# Designing a minibinder for a LysM domain-containing protein

The target is a LysM domain-containing protein from Bacillota, possibly one domain of it.

Target sequence: MKYRMSLLLDKQEIEIPVLPERLEVGSPGQNETVTVLGLGEINILRKKGLREVAFESFLPIYDAPYVTGKVTKPIEIIKALQAHRDEKKPIRLLLYGSDLDINVNMGIEDLRYEERAGEVGDIYYSIKLKEWKPYSALKLMLPNGKDKVVISSAKRSGRPPAVKTHTVVKGDSMWSICKKRYGDGSKYPQLYAKNKAMIDKRNKGTGLPKYTIYAGQVLQL

Starting binder: QRRRRRREMRKMLEDMMEILHALMQRIADDMQESPDGKPDKKIEKKIMRIMEEMMEFIQKELKKFQ

Computed backbone of the complex, before any changes:
């Protein structure tokens, strides 16, 4: 298969017309350094990180021997990418004909573009992408309108206050569930006490802390 | 004002707890996805115990603000 690169924006595939000379692929670790009262800094080693991809190229206004796909008006491509970033929608990066085997949903972290003198119509761009995983966003509704997002897995937002249960999703903690459902994360011991038998049964023999919860568990609120 | 400092201290403790809970869950998820017998798994379990003790201590301090 010939080396090709495409971005999927919902139902539209945009083949990269001029392939970048360099494709920077990073897989940063999720190692975290925390300050623990009385213990100092601790580096916590994590196995998984989100992939990052960065590259630069240009979008030609006219067809040329180096163009690998159909020529699309450069500003229309930029506008489509910007709209997806503004709407917080992922795009899908596809790399064919490479051992890198990239076929990954990505969020647009940075998009920069410019026109250059003497090359009117062409747009030079730089893009940074970070791997995106499906999730439900936890949103805080504040009278002054600012939102905070705390997530790592699929979760339905907008739960009515009358709901008596919560189904655990990846990225949940007892603190975050209590913060969302009771408005106070510090109520997590009460949430634990209500669900003690189920939580303790699942954690038995694991060596994990008693407050550990798992995706799919149904917590009584 | 004294009210502002108290609110700032409570906020700091709450932020610490949120981070500790999130880190605990990330480590727990990572341990389930890598069930090998490597030595770092033992170290992670010790860290998790210390974090649980810290959460209990900070929770006691937060009760003073309620």
């Amino acid at each position: 298969m010939k080396y090709r690169m495409s971005l999927l924006l919902d139902k539209q595939e945009i083949e990269i017309p001029v392939l970048p000379e360099r494709l920077e692929v990073g897989s940063p670790g999720q190692n975290e350094t925390v300050t623990v009262l009385g213990l100092g800094e601790i580096n916590i080693l994590r196995k998984k990180g989100l992939r990052e991809v960065a590259f630069e190229s240009f979008l030609p206004i006219y067809d040329a021997p180096y163009v690998t796909g159909k020529v699309t008006k450069p500003i229309e491509i930029i506008k489509a990418l910007q709209a997806h970033r503004d709407e917080k929608k992922p795009i899908r990066l596809l790399l064919y004909g490479s051992d890198l085997d990239i076929n990954v949903n990505m969020g647009i972290e940075d998009l920069r573009y410019e026109e250059r003198a003497g090359e009117v119509g062409d747009i030079y761009y730089s893009i940074k992408l970070k791997e995106w995983k499906p999730y439900s966003a936890l949103k805080l509704m504040l009278p002054n309108g600012k939102d905070k997002v705390v997530i790592s897995s699929a979760k339905r937002s907008g739960r009515p206050p009358a709901v008596k249960t919560h189904t655990v999703v990846k990225g949940d903690s007892m603190w975050s569930i209590c913060k969302k459902r009771y408005g106070d994360g510090s109520k997590y011991p009460q949430l634990y006490a209500k669900n003690k038998a189920m939580i303790d049964k699942r954690n038995k023999g694991t060596g994990l802390p008693k407050y550990t919860i798992y995706a799919g568990q149904v917590l009584q609120l | 004002q004294r009210r502002r400092r108290r609110r700032e201290m409570r906020k700091m403790l709450e932020d610490m707890m949120e981070i500790l809970h999130a880190l605990m869950q990330r480590i727990a998820d990572d341990m389930q996805e890598s069930p090998d017998g490597k030595p770092d798994k033992k170290i992670e379990k010790k860290i998790m115990r210390i974090m649980e003790e810290m959460m209990e201590f900070i929770q006691k301090e937060l009760k003073k603000f309620q």

All structures and binding changes here are computed predictions, not measurements.

## Round 1

Q: Is the binder predicted to bind worse than the starting design after mutating Gln25 to Met and Glu56 to Arg?

A: Yes, predicted binding is worse, so neither mutation stays. Met25 still touches the target's Ser173 and Thr212 but cannot make glutamine's hydrogen bond to the Ile213 backbone. That loss may be the cost, though Arg56, which like Glu56 has no steady contact, could contribute.

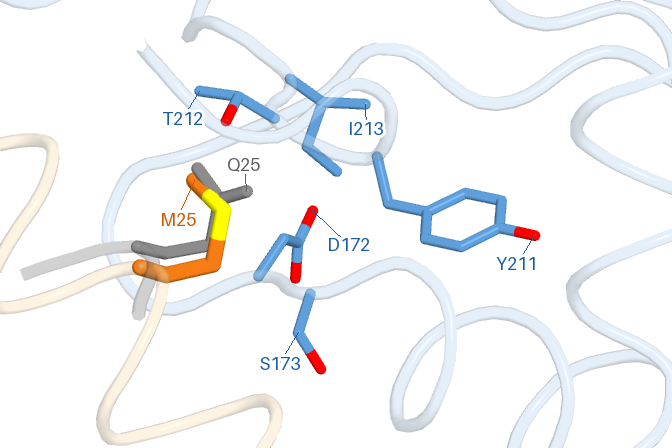
Gln25 to Met, with the old side chain gray, the new one orange, and target residues, including Ser173, Thr212 and Ile213, blue. In every panel, a dashed line is a polar contact in that particular model; the text goes by what most predictions agree on, which may be fewer bonds.

## Round 2

Q: True or false: mutating Asp30 to Leu and Arg49 to Ile boosts the binder's predicted affinity.

A: False; predicted affinity falls, and the starting design stands. Neither position holds a target contact before or after, but the binder shifts and its Gln59 no longer rests against the target's Tyr188. The contacts do not reveal which mutation is responsible.

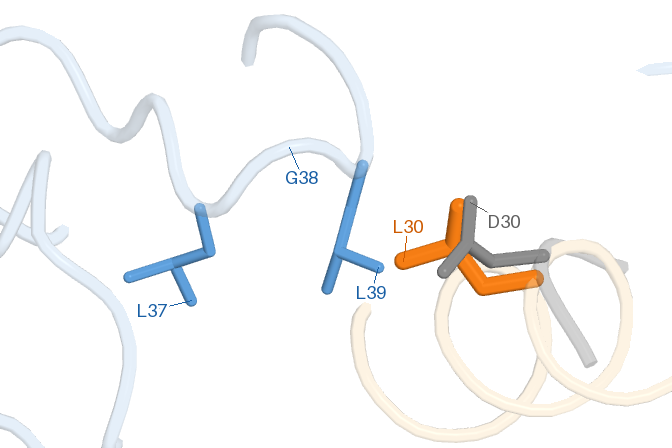
Asp30 to Leu, shown with target Leu37, Gly38 and Leu39.

## Round 3

Q: Could you say whether mutating the binder's Glu56 to Asp is favorable for binding?

A: Yes, it is predicted to be favorable, and this becomes the best design so far. Glu56 has no steady partner, whereas Asp56 hydrogen-bonds to the target's Tyr211 in a shifted pose. The shorter side chain may position the same negative charge better for that bond.

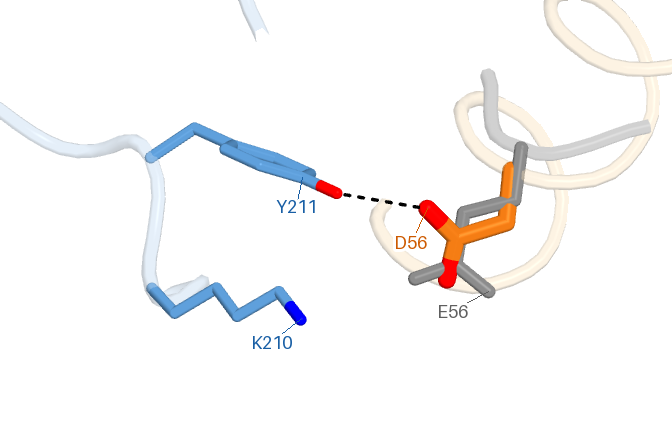
Glu56 to Asp, shown with target Lys210 and Tyr211.

## Round 4

Q: With Leu23 to Glu and Arg49 to His, is the binder a weaker or stronger partner?

A: Stronger, the prediction suggests, and both mutations carry forward. Unlike arginine, His49 hydrogen-bonds to the target's Gly207 backbone and leans on Pro209, so a compact polar ring seems to suit this loop. Position 23 has no steady contact either way, and its share is unknown.

As the binder shifts, its Lys45 and Glu52 gain hydrogen bonds to the backbone of target Thr206 and Tyr211, respectively, while its Asp56 loses the bond to Tyr211.

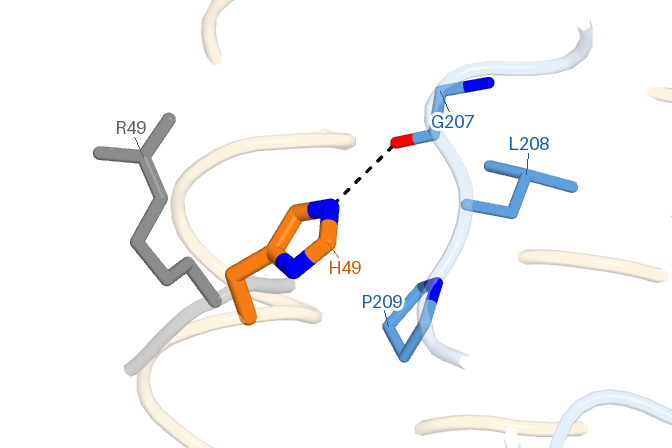
Arg49 to His, shown with target Gly207, Leu208 and Pro209.

## Round 5

Q: Is mutating the binder's Ile19 to Val and Met48 to Trp a gain, a loss or neutral for binding?

A: A large predicted loss, so both are dropped. Val19 gives up a glancing contact with target Arg46. Trp48 meets target Leu208 and Pro209 just as methionine does, but the binder's Lys45 and His49 lose their hydrogen bonds to that loop. The bulky, rigid ring may push them out of reach.

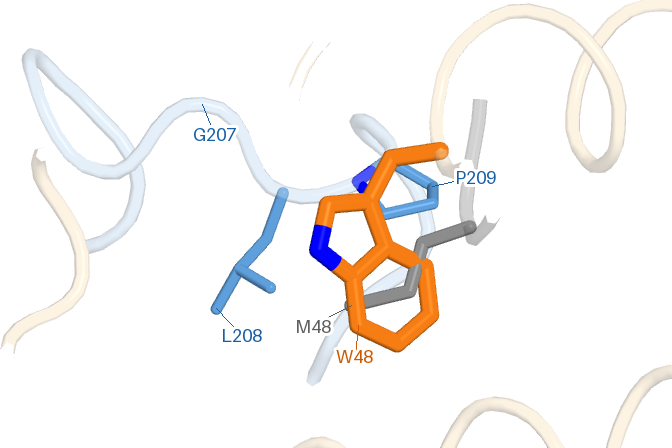
Met48 to Trp, shown with target Gly207, Leu208 and Pro209.

## Round 6

Q: After Met51 to Leu, is the binder worse than the best design so far?

A: Yes, it is predicted to bind worse, so Met51 stays. Neither side chain steadily touches the target, yet the pose moves and the binder's Glu52 loses its hold on target Tyr211. Branched leucine may alter how the binder's helices sit together.

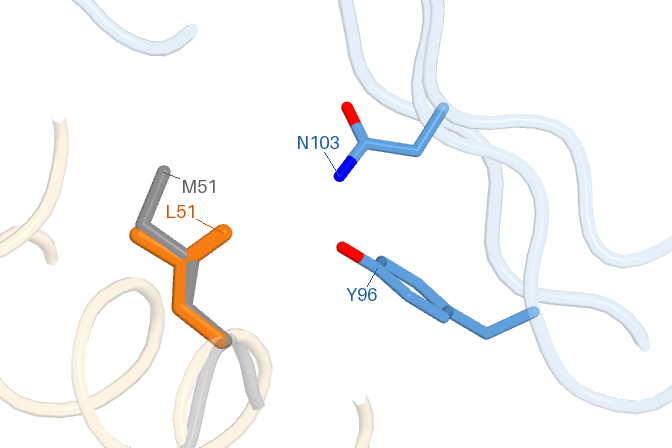
Met51 to Leu, shown with target Tyr96 and Asn103.

## Round 7

Q: True or false: mutating Asp40 to Thr and Phe57 to Ala raises the binder's predicted affinity.

A: False; computed affinity goes down, and neither is kept. Both positions lack steady target contacts before and after, but the binder's Glu52 loses its hydrogen bond to the target's Tyr211 backbone. The effect looks indirect and cannot be assigned to either mutation.

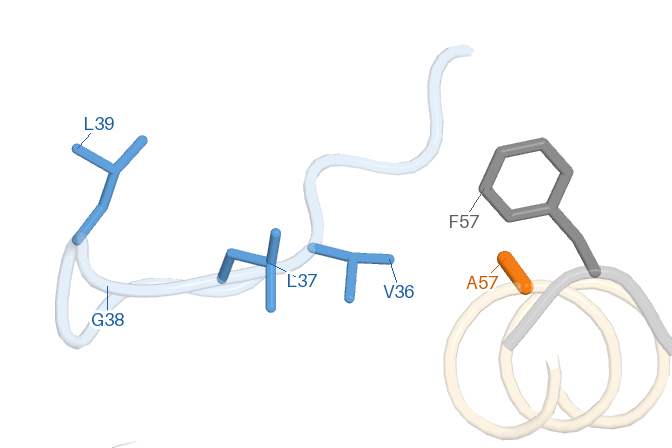
Phe57 to Ala, shown with target Val36, Leu37, Gly38 and Leu39.

## Round 8

Q: Could you say whether mutating the binder's Asp29 to Phe and Ile47 to Tyr favors binding?

A: Yes, predicted binding improves, and both join the best design so far. Asp29 only grazes target Lys170 and Gly171, whereas Phe29 lies across both, plus Val168, Asp172, Tyr214 and Ala215. The binder's Gln32 also gains a hydrogen bond to the target's Ala215 backbone. The broad ring probably helps by covering these loops. Position 47 makes no steady contact either way, but an indirect contribution remains possible.

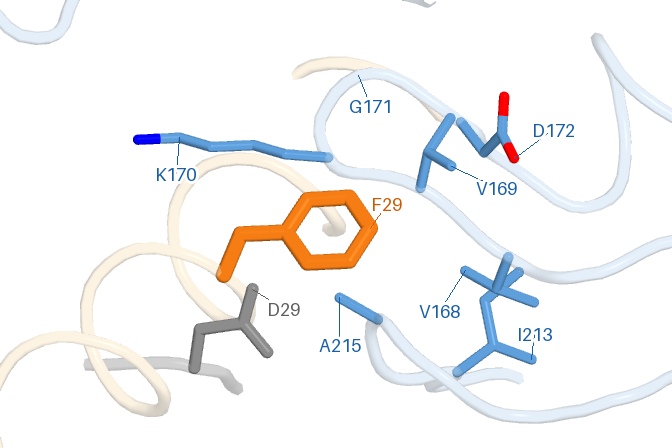
Asp29 to Phe, shown with target Val168 through Asp172, Ile213 and Ala215.

## Round 9

Q: Do Glu52 to Lys and Glu61 to Tyr make the binder a weaker or stronger partner?

A: Far weaker, according to the prediction, so both are discarded. Lys52 still touches target Pro209 but cannot accept the hydrogen bonds that glutamate makes with the Lys210 and Tyr211 backbone. The binder's Lys45 and His49 lose their loop bonds too. Position 61 has no steady partner, making the charge reversal the likelier cause.

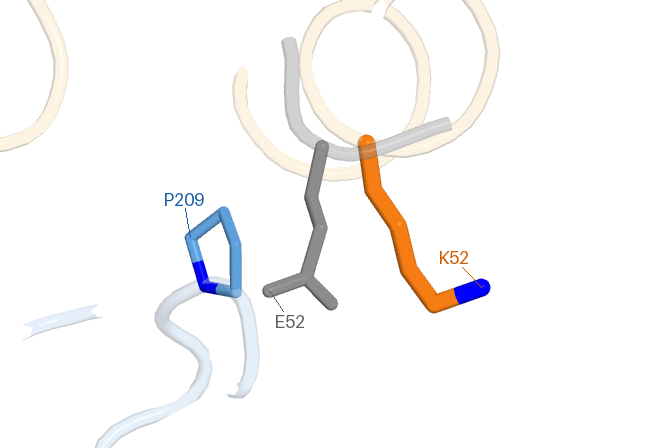
Glu52 to Lys, shown with target Pro209.

## Round 10

Q: How would you label the binder's Leu62 to Val mutation: gain, loss or neutral?

A: A loss in predicted binding, so Leu62 stays. Leucine rests against the target's Trp175, and valine does not. It is probably too short to reach the aromatic ring, despite being hydrophobic too.

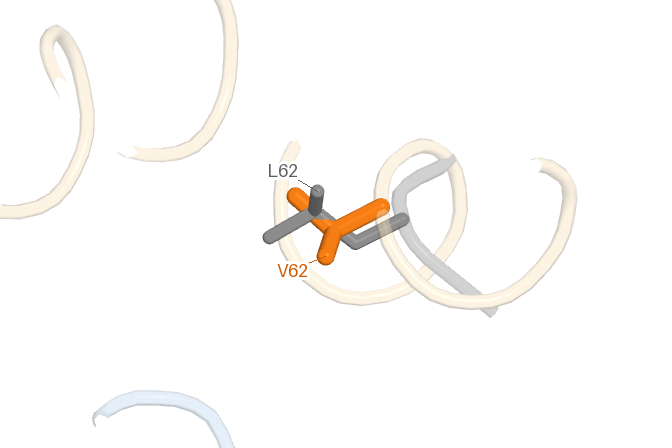
Leu62 to Val, with no target residue near enough to draw.

## Round 11

Q: After Glu18 to Asp and Gln32 to Glu, is the binder worse than the best design so far?

A: No, modelled binding is about the same, and neither is adopted. Asp18 preserves the contact with target Trp175 and the salt bridge to Lys179. Glu32 trades target Tyr214 and Ala215 for a salt bridge with Arg202. These gains and losses may cancel.

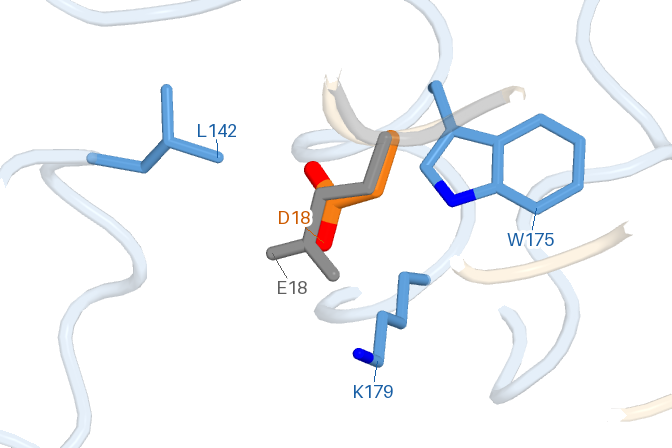
Glu18 to Asp, shown with target Leu142, Trp175 and Lys179.

## Round 12

Q: True or false: mutating Glu14 to Leu and Glu52 to Arg boosts the binder's predicted affinity.

A: False; expected affinity drops, and both glutamates stay. Leu14 retains the contact with target Trp175. Arg52 bonds to the target backbone at Gly207 instead of Lys210 and Tyr211, while the binder's Lys45 loses its grip on the loop. As in round 9, a positive side chain seems a poor replacement at 52, though neither is tested alone.

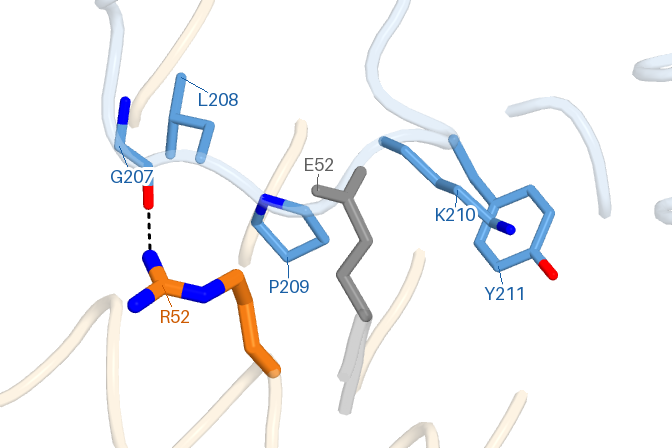
Glu52 to Arg, shown with target Gly207 through Tyr211.

## Round 13

Q: Could you say whether mutating the binder's Leu13 to Met and His49 to Leu is favorable?

A: No, it is predicted to be highly unfavorable, and neither is kept. Leu49 loses histidine's hydrogen bond to the target's Gly207 backbone and its contact with Pro209, and the binder adopts a different pose. Position 13 has no steady contact either way, so losing the polar ring is the likelier explanation.

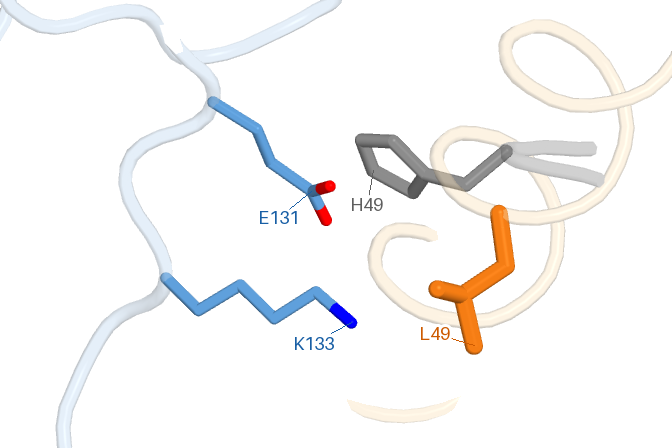
His49 to Leu, with the old binder overlaid on the new pose and target Glu131 and Lys133 drawn.

## Round 14

Q: Is the binder a weaker or stronger partner with Phe29 to Glu?

A: Weaker, the prediction indicates, so Phe29 stays. Glu29 hydrogen-bonds to the target's Gly171 backbone but gives up the ring's broad contact, and the binder's Gln32 loses its bond to target Ala215. This lone mutation suggests that covering the surface matters more here than adding a polar bond.

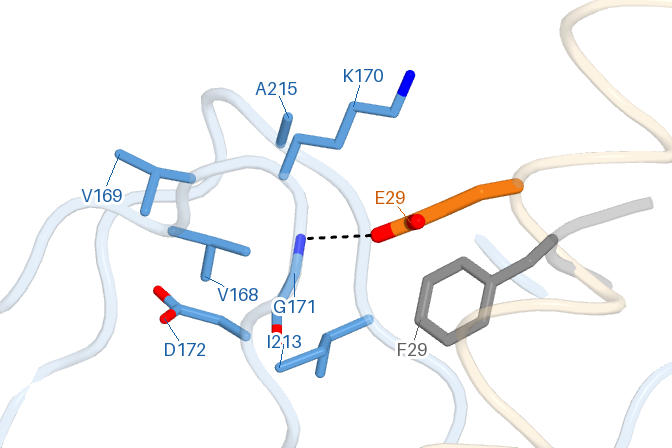
Phe29 to Glu, shown with target Val168 through Asp172, Ile213 and Ala215.

## Round 15

Q: Is mutating the binder's His21 to Phe and Glu53 to Asp a gain, a loss or neutral?

A: A predicted loss, so both are set aside. Phe21 keeps target Trp175 and Tyr188 and adds Ser173, while Asp53 forms a new salt bridge with target Lys47. However, binder His49 leaves target Pro209, and binder Glu52 leaves target Tyr211. Those losses may outweigh the additions.

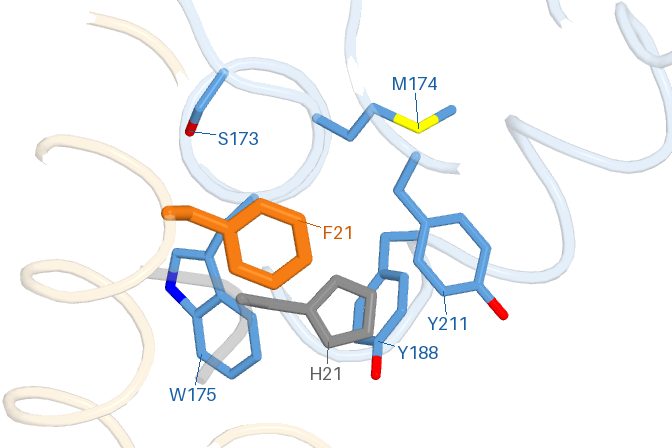
His21 to Phe, shown with target Ser173, Trp175, Tyr188 and Tyr211.

## The best design and what the target wants

The best design overall comes from round 8 and is predicted to bind far better than the start, with a confidently modelled interface. It carries Leu23 to Glu, Asp29 to Phe, Ile47 to Tyr, Arg49 to His and Glu56 to Asp.

Final binder: QRRRRRREMRKMLEDMMEILHAEMQRIAFDMQESPDGKPDKKIEKKYMHIMEEMMDFIQKELKKFQ

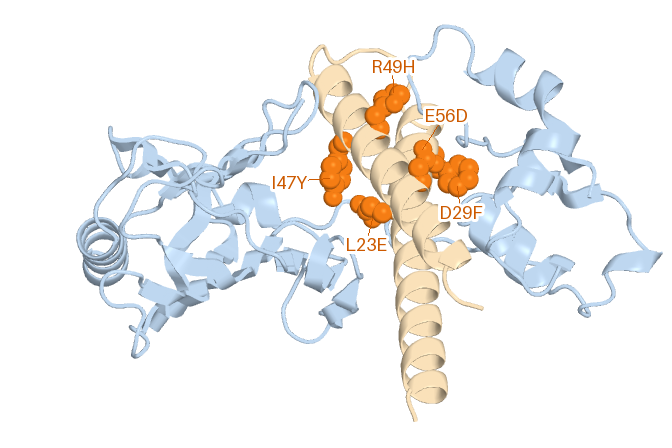
The final complex, with the target pale blue, the binder pale orange and side chains that differ from the start as orange spheres.

Along the target's Thr206 to Tyr211 loop, the predictions favor binder side chains that hydrogen-bond to backbone, namely Lys45, His49 and acidic Glu52, with flexible Met48 alongside. They also prefer Asp to Glu at binder position 56, although its hydrogen bond does not persist.

Around target Lys170 and Ile213 to Ala215, they favor an aromatic ring at binder position 29, flanked by hydrogen-bonding Gln25 and Gln32. Target Trp175 is covered by the binder's Glu14, Met17, Glu18, His21 and Leu62, with the acid at 18 also pairing with target Lys179.

In the binder, the predictions argue against Glu29, Val62 and Leu51 and, less directly because they come in paired mutations, against Trp48, Leu49 and a positive charge at 52. Even mutations with no target contact of their own are best avoided if they loosen the modelled hold on the target's loop backbone.